A tryptophan near the C-terminus of the target, Maturase K from Bacillaceae, lies among the helices of the binding site, with a tyrosine, a phenylalanine and several aliphatic side chains extending the nonpolar surface. The target sequence, which may be a single domain of the protein, is: MSAIKEYDRYDILSSQFPFKKIPVDCSEYDSLKRIFHFLLEHTDIYYLVFLKEEMLVQYLKYHQSMHFRLISFAQAVSDIKIFTLYLRNNKRINKELKLDVSLQNYNFWINL

The binder is an 84-residue minibinder, and it starts as: SELGRQLTTVFQLVMAQATSDASFAKARQANANVAGVLQLDLKNALADPKATEEEKASLRDGIRLLKIYLKEIDRRHREFRAQN

Modelled complex:
Amino acid sequence: MSAIKEYDRYDILSSQFPFKKIPVDCSEYDSLKRIFHFLLEHTDIYYLVFLKEEMLVQYLKYHQSMHFRLISFAQAVSDIKIFTLYLRNNKRINKELKLDVSLQNYNFWINL
Amino acid sequence: SELGRQLTTVFQLVMAQATSDASFAKARQANANVAGVLQLDLKNALADPKATEEEKASLRDGIRLLKIYLKEIDRRHREFRAQN
């Protein structure tokens, strides 16, 4: 299938993010934009309702590498916190996101 | 504090699993990851006029505690190598 199908996925996935509602110069915009591009490039989903926790774990692992000069691991964790808050507050997206990046989730931090 | 208790719990669990050179390296990586998150949180709190002094103090304490735990990881790693 052609470039039109990939263009449609870009628009479909992008429309589920709040990019039209937040200022382009705020840190929330940058955090969500990074996650959007990761989902576009490293997953096959069209809709955030099908987002799996392991996709976000892979985002964190992707930024754990010393070769990624774009952001620190700490910034990647912050991006996840911003994104999960957005998903929780968006009533159109069924929020079955169970990834907990808090220190109460000791197994997450030990096994990362 | 609550943060201090959480950090101590993570440290104790990490150390219980430290039985090889690889698991000690994993312990140092976990320590660095949490320290980086707390350092970013502190940077953001210092820039936020709504952040409380209690929040800032807790973050500073957590960062200090992680430095102490990193030294302890290194000490236990040296003891492990001396026995093996």

All structures and binding effects described here are computed predictions, and nothing has been measured.

Two binder helices form the starting interface. From helix 1, Q6 rests on target L103, while T9, V10 and L13 gather around target Y106. From helix 2, N33 meets target F73 and W109, V34 meets L103 and W109, V37 covers A74, V77 and W109, and L40 leans on A74. Each variant makes one substitution in the incumbent, the best design so far, and is judged against it.

V10A, on helix 1, is predicted to be harmless but no help, so the starting design stays. Alanine touches target Y106 as valine does, while binder Q6 trades its packing on target L103 for a hydrogen bond to Q104. The two methyl groups of valine appear dispensable.

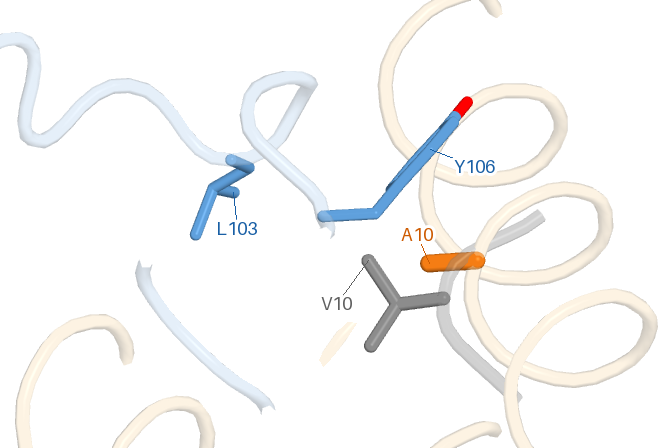
V10A beside target L103 and Y106, with the old side chain in gray, the new one in orange and target residues in blue. These views use one predicted model apiece and draw its polar contacts as dashes; the text follows the consensus of the predictions, so the two can differ.

L40R, on helix 2, ranks lower. Leucine lies against target A74, whereas the arginine variant cannot be placed on the target with confidence. A flexible, charged side chain is probably a poor partner for an alanine methyl group.

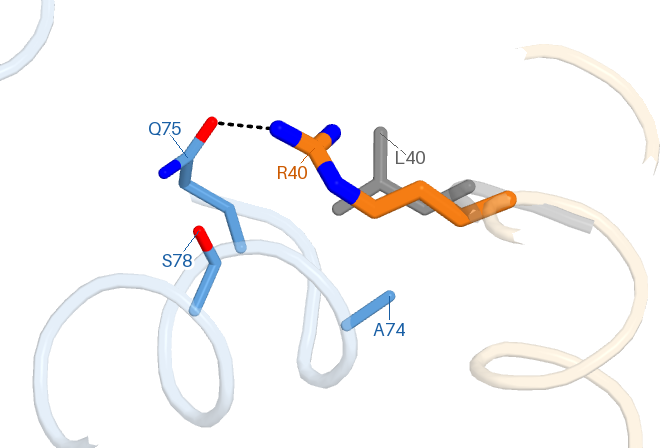
L40R with target A74, Q75 and S78.

The predicted effect of L40V is negative. Valine keeps the position nonpolar, yet the binding mode becomes uncertain. Hydrophobicity alone seems insufficient, and a side chain one carbon shorter may fail to reach target A74 as leucine does.

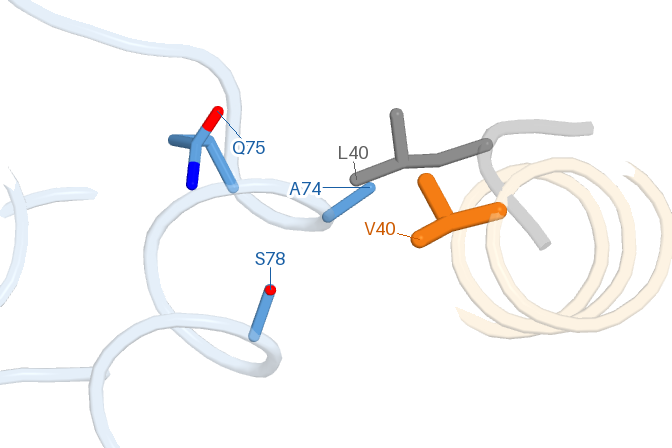
L40V near target A74, Q75 and S78.

L40Y ranks about level with the incumbent and is not kept. Tyrosine preserves the contact with target A74, extends to S78 and hydrogen-bonds to Q75, while binder V37 shifts from target V77 to F73. The ring plausibly supplies the same nonpolar reach as leucine, but the added contacts bring no net gain.

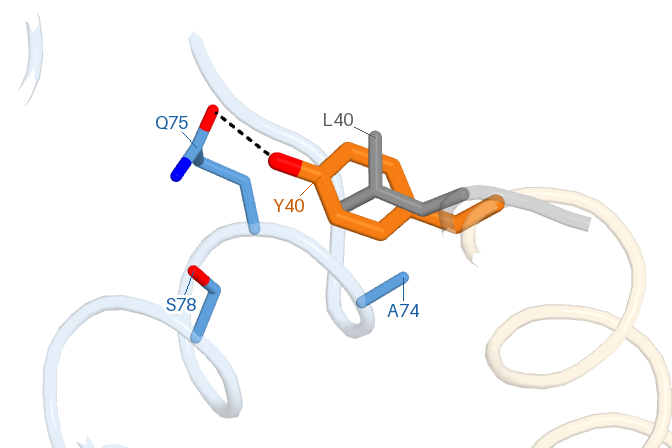
L40Y alongside target A74, Q75 and S78.

On helix 1, L13I leaves the ranking essentially unchanged, and leucine stays. Both isomers sit against target Y106, so the aromatic ring seems indifferent to where this side chain branches.

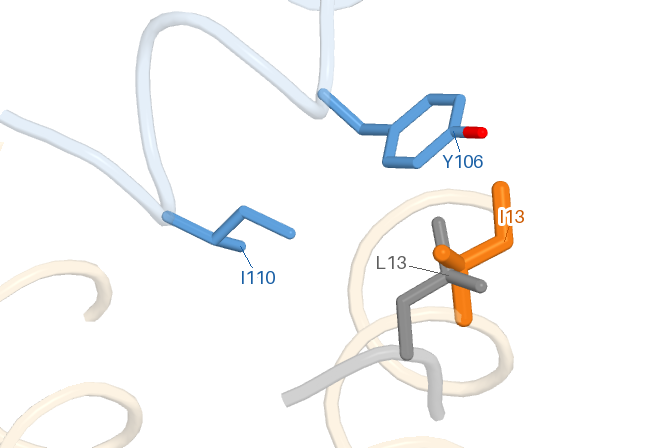
L13I with target Y106 and I110.

G36S, in helix 2, is predicted to boost binding and becomes the incumbent. Glycine only grazes target A74, whereas serine hydrogen-bonds to its backbone. Nearby, binder N33 gains a hydrogen bond to target Q64, and binder V37 moves from target V77 to F73. A small hydroxyl suits a close approach to the main chain, and the gain may come from that bond together with the neighbouring adjustments. Replacing glycine may also steady the helix.

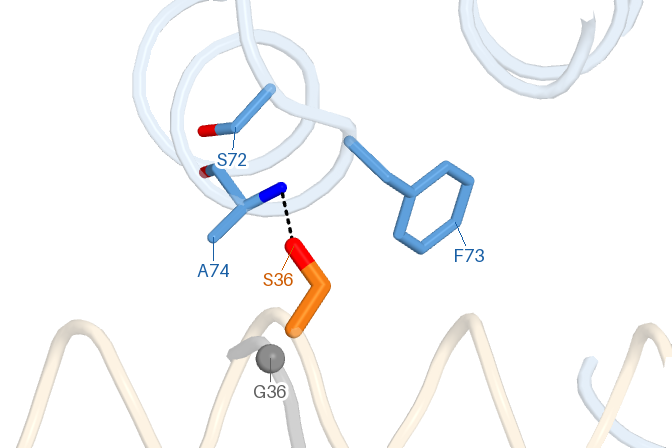
G36S beside target S72, F73 and A74.

Q29T, two turns earlier in helix 2, ranks lower than this new incumbent. Glutamine lies against target Q64, but with threonine no reliable arrangement emerges. Threonine is polar too, so its shorter reach or its β-branch, which helices tolerate poorly, is the likelier trouble.

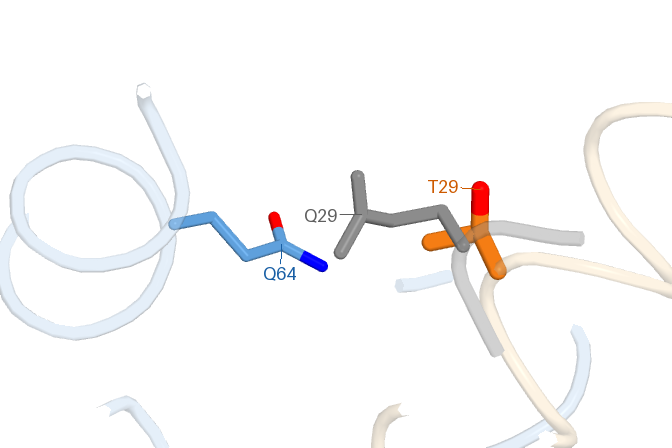
Q29T and target Q64.

Q29V is predicted to diminish binding. The glutamine contact with target Q64 again gives way to an uncertain complex. Valine has nearly the shape of threonine without the hydroxyl, and their similar outcomes point to geometry more than polarity.

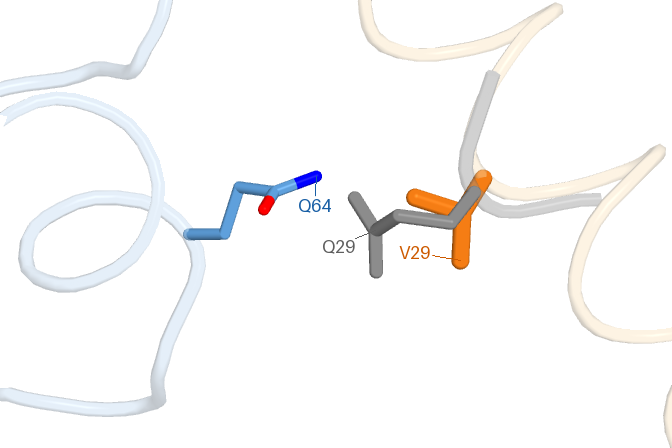
Q29V next to target Q64.

L40Y, now made in the presence of S36, has a neutral predicted effect, and the incumbent stands. Tyrosine simply takes over leucine's packing on target A74, this time without the contacts to Q75 and S78. Since the outcome is the same either way, covering A74 looks like the main job of this position.

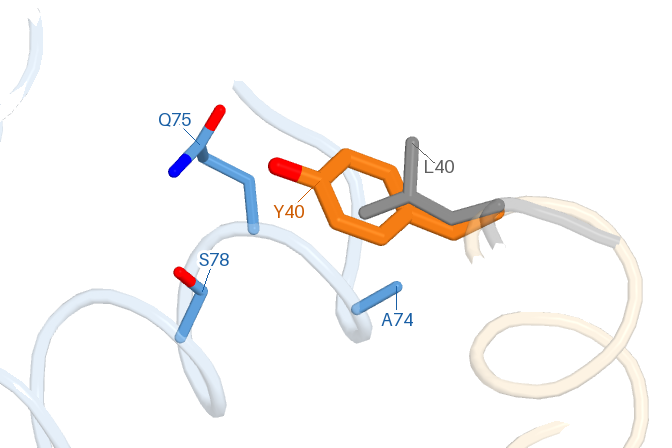
L40Y in the S36 background, with target A74, Q75 and S78.

Q29D ranks far lower. The variant has no dependable placement to compare with glutamine's packing on target Q64. Like threonine and valine, aspartate is shorter than glutamine and less at home in a helix, and its negative charge may account for the extra penalty.

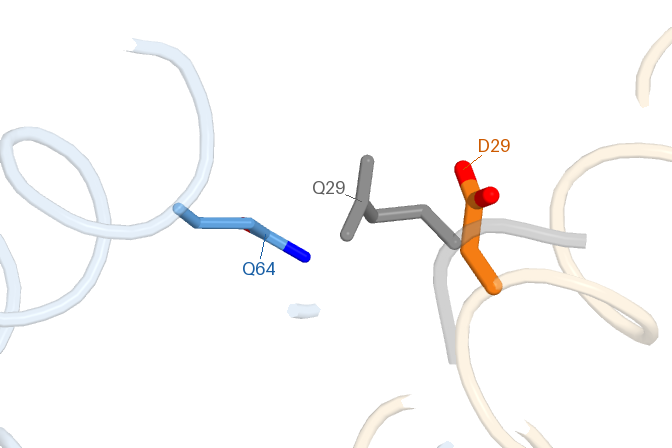
Q29D shown with target Q64.

Back on helix 1, V10Y is predicted to be very harmful. Valine fits against target Y106, while tyrosine leaves the docking unresolved. Given that alanine is tolerated, the likely explanation is a size limit, with too little room for an aromatic ring.

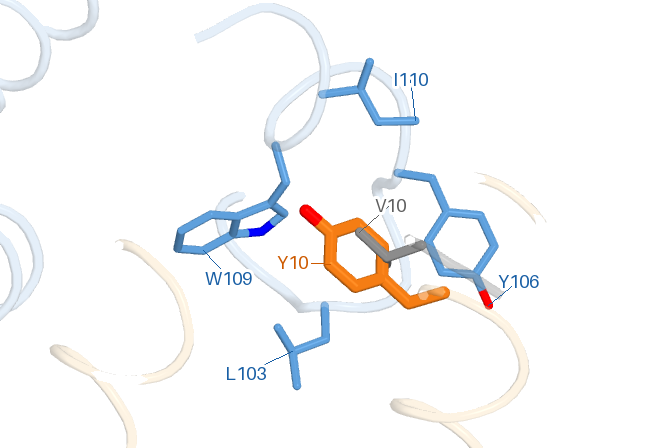
V10Y among target L103, Y106, W109 and I110.

For Q6R, a turn earlier, the predicted effect is strongly negative. Glutamine rests on target L103, in a loop, and the arginine variant finds no convincing fit. A longer, charged side chain may be hard to accommodate beside that leucine, though size and charge cannot be separated here.

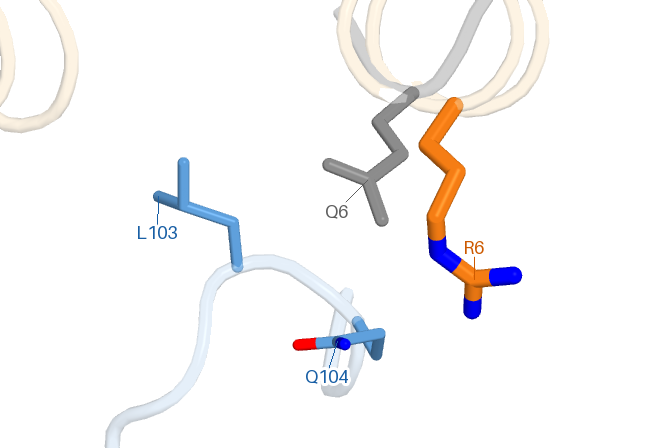
Q6R near target L103 and Q104.

L3F, at the start of helix 1, ranks much lower. Leucine merely brushes target L103, yet phenylalanine puts the whole binding mode in doubt. So slight a contact does not explain the loss, although the rigid ring might crowd the loop or disturb the binder's own packing.

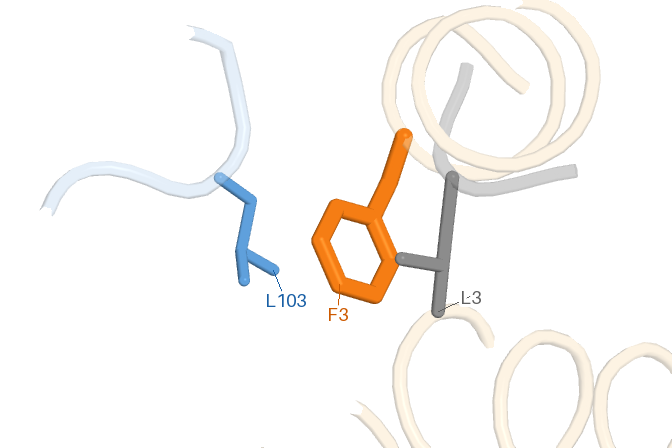
L3F with target L103.

Next door, E2D is predicted to be helpful and joins G36S in the incumbent. Glutamate hardly reaches target Q104, and aspartate makes no persistent contact with the target. Over on helix 2, binder Q29 gains a hydrogen bond to the backbone of target Q64. The benefit is presumably indirect, perhaps because aspartate is well suited to the N-terminal end of a helix.

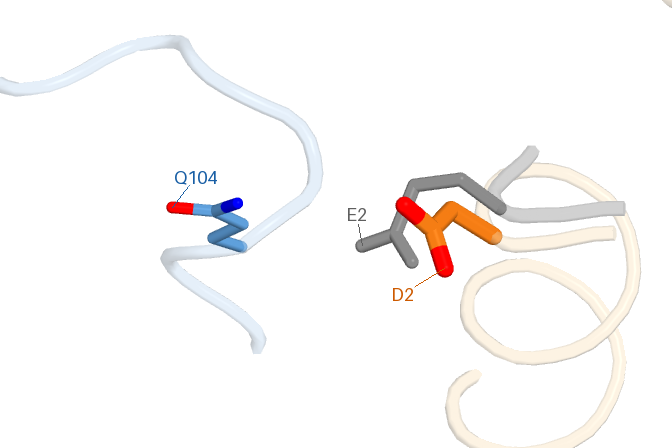
E2D and target Q104.

N33I, in helix 2, is predicted to diminish binding sharply. Asparagine hydrogen-bonds to target Q64 and nestles against Q64, F73 and W109, whereas isoleucine yields no trustworthy complex. Those aromatic neighbours might seem to invite a hydrocarbon, but isoleucine cannot make the hydrogen bond, and its branched shape may fit badly as well.

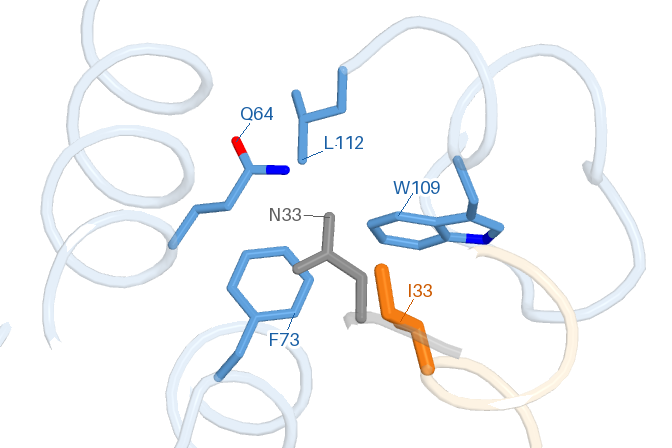
N33I among target Q64, F73, W109 and L112.

V14A, on helix 1, ranks far higher and is carried forward with G36S and E2D. Valine presses on target I110, while alanine scarcely touches it, and the hydrogen bond from binder Q29 to the backbone of target Q64 disappears. The contacts alone do not explain such a gain. Valine may hold the two surfaces slightly apart, so that trimming it lets them settle, and alanine is also the better helix former.

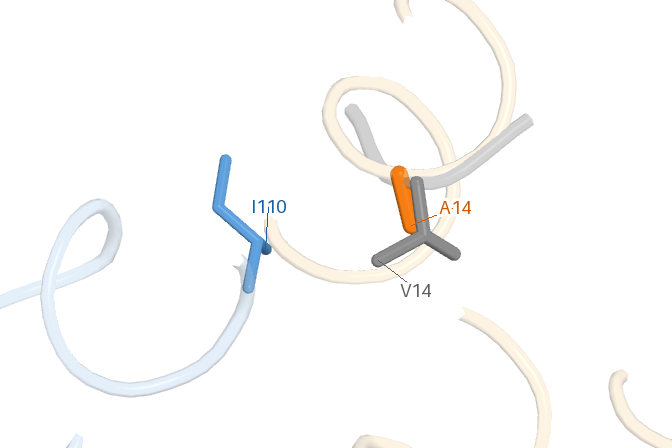
V14A beside target I110.

N33F has a strongly negative predicted effect. In the incumbent, asparagine still bonds to target Q64 and touches F73 and W109, but with phenylalanine the binder's position is unreliable. Both an aliphatic and an aromatic replacement fare badly, which suggests that this spot calls for a compact polar group.

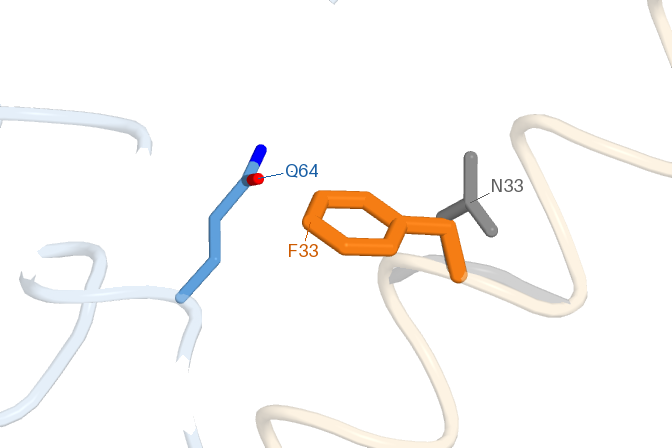
N33F with target Q64, the old binder laid onto the new pose.

V37A, one turn along helix 2, ranks far below the incumbent. Valine bridges target F73, A74 and W109, and the alanine variant has no well-defined bound position. Removing two methyl groups here probably leaves a hollow in the nonpolar heart of the interface, in contrast to the same trimming at binder positions 10 and 14.

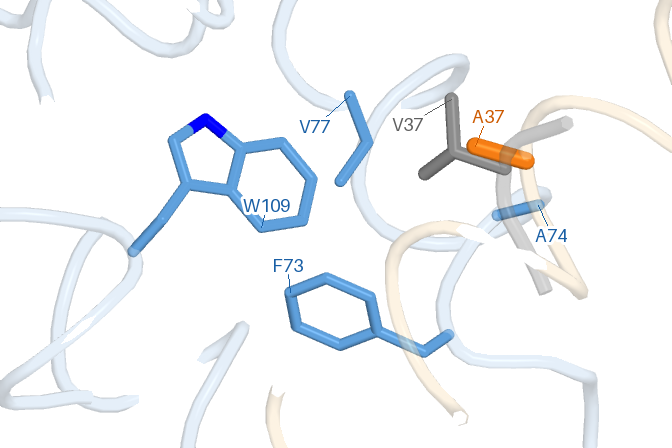
V37A among target F73, A74, V77 and W109.

L13F, on helix 1, is predicted to be severely harmful. Phenylalanine keeps leucine's contacts with target Y106 and I110 and adds N107, and binder A14 now packs against target I110. Meanwhile binder K26 loses both its packing on target N111 and its hydrogen bond to that residue's backbone. Since isoleucine is tolerated in the starting design, bulk is the likely cause, with the ring gaining local contact at the expense of how helix 2 sits.

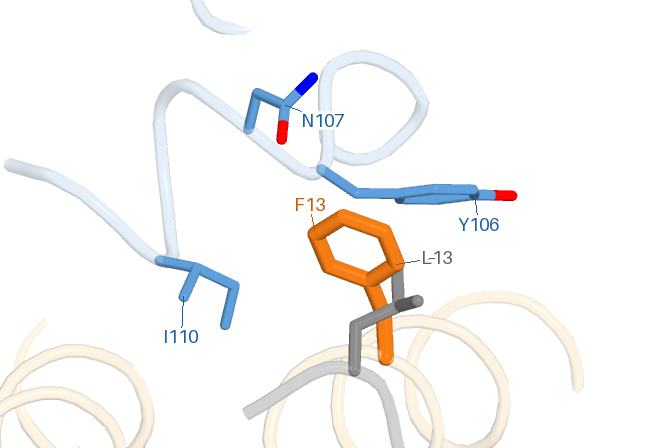
L13F with target Y106, N107 and I110.

The best design overall carries E2D, V14A and G36S, ranks far higher than the start and has a confidently predicted interface. Its sequence is: SDLGRQLTTVFQLAMAQATSDASFAKARQANANVASVLQLDLKNALADPKATEEEKASLRDGIRLLKIYLKEIDRRHREFRAQN

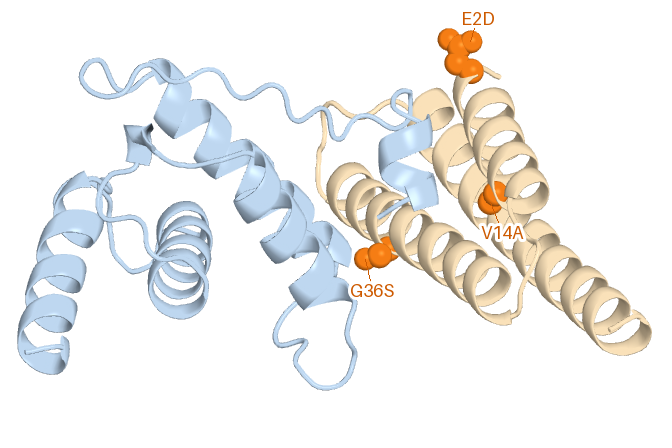
The whole final complex, with the target in pale blue, the binder in pale orange and the side chains that differ from the start as orange spheres.

Against this target, the predictions favor two helices that lay modestly sized nonpolar side chains over the hydrophobic surface, with hydrogen bonds alongside. On binder helix 2, that means valine at 37 against target F73, A74 and W109, and leucine or tyrosine at 40 to cover A74. It also means asparagine at 33 bonded to target Q64, the long neutral glutamine at 29 beside it, and serine at 36 bonded to the backbone of target A74. On binder helix 1, they favor glutamine at 6 by target L103, valine or alanine at 10 and leucine or isoleucine at 13 against target Y106, and alanine at 14 facing target I110. Aspartate is preferred at binder position 2, just off the interface.

Several untested binder residues complete the modelled interface. L7 lies on target L103, T9 on target Y106, and V34 on target L103 and W109, while Q17 and K26 bond to the backbones of target I110 and N111, respectively.

The predictions disfavor aromatic rings at binder positions 3, 10 and 13, arginine at 6 or 40, nonpolar replacements at 33, and shorter side chains at 29, 37 or 40. Across this site, they reward a side chain of fitting size and polarity over one that merely adds contacts.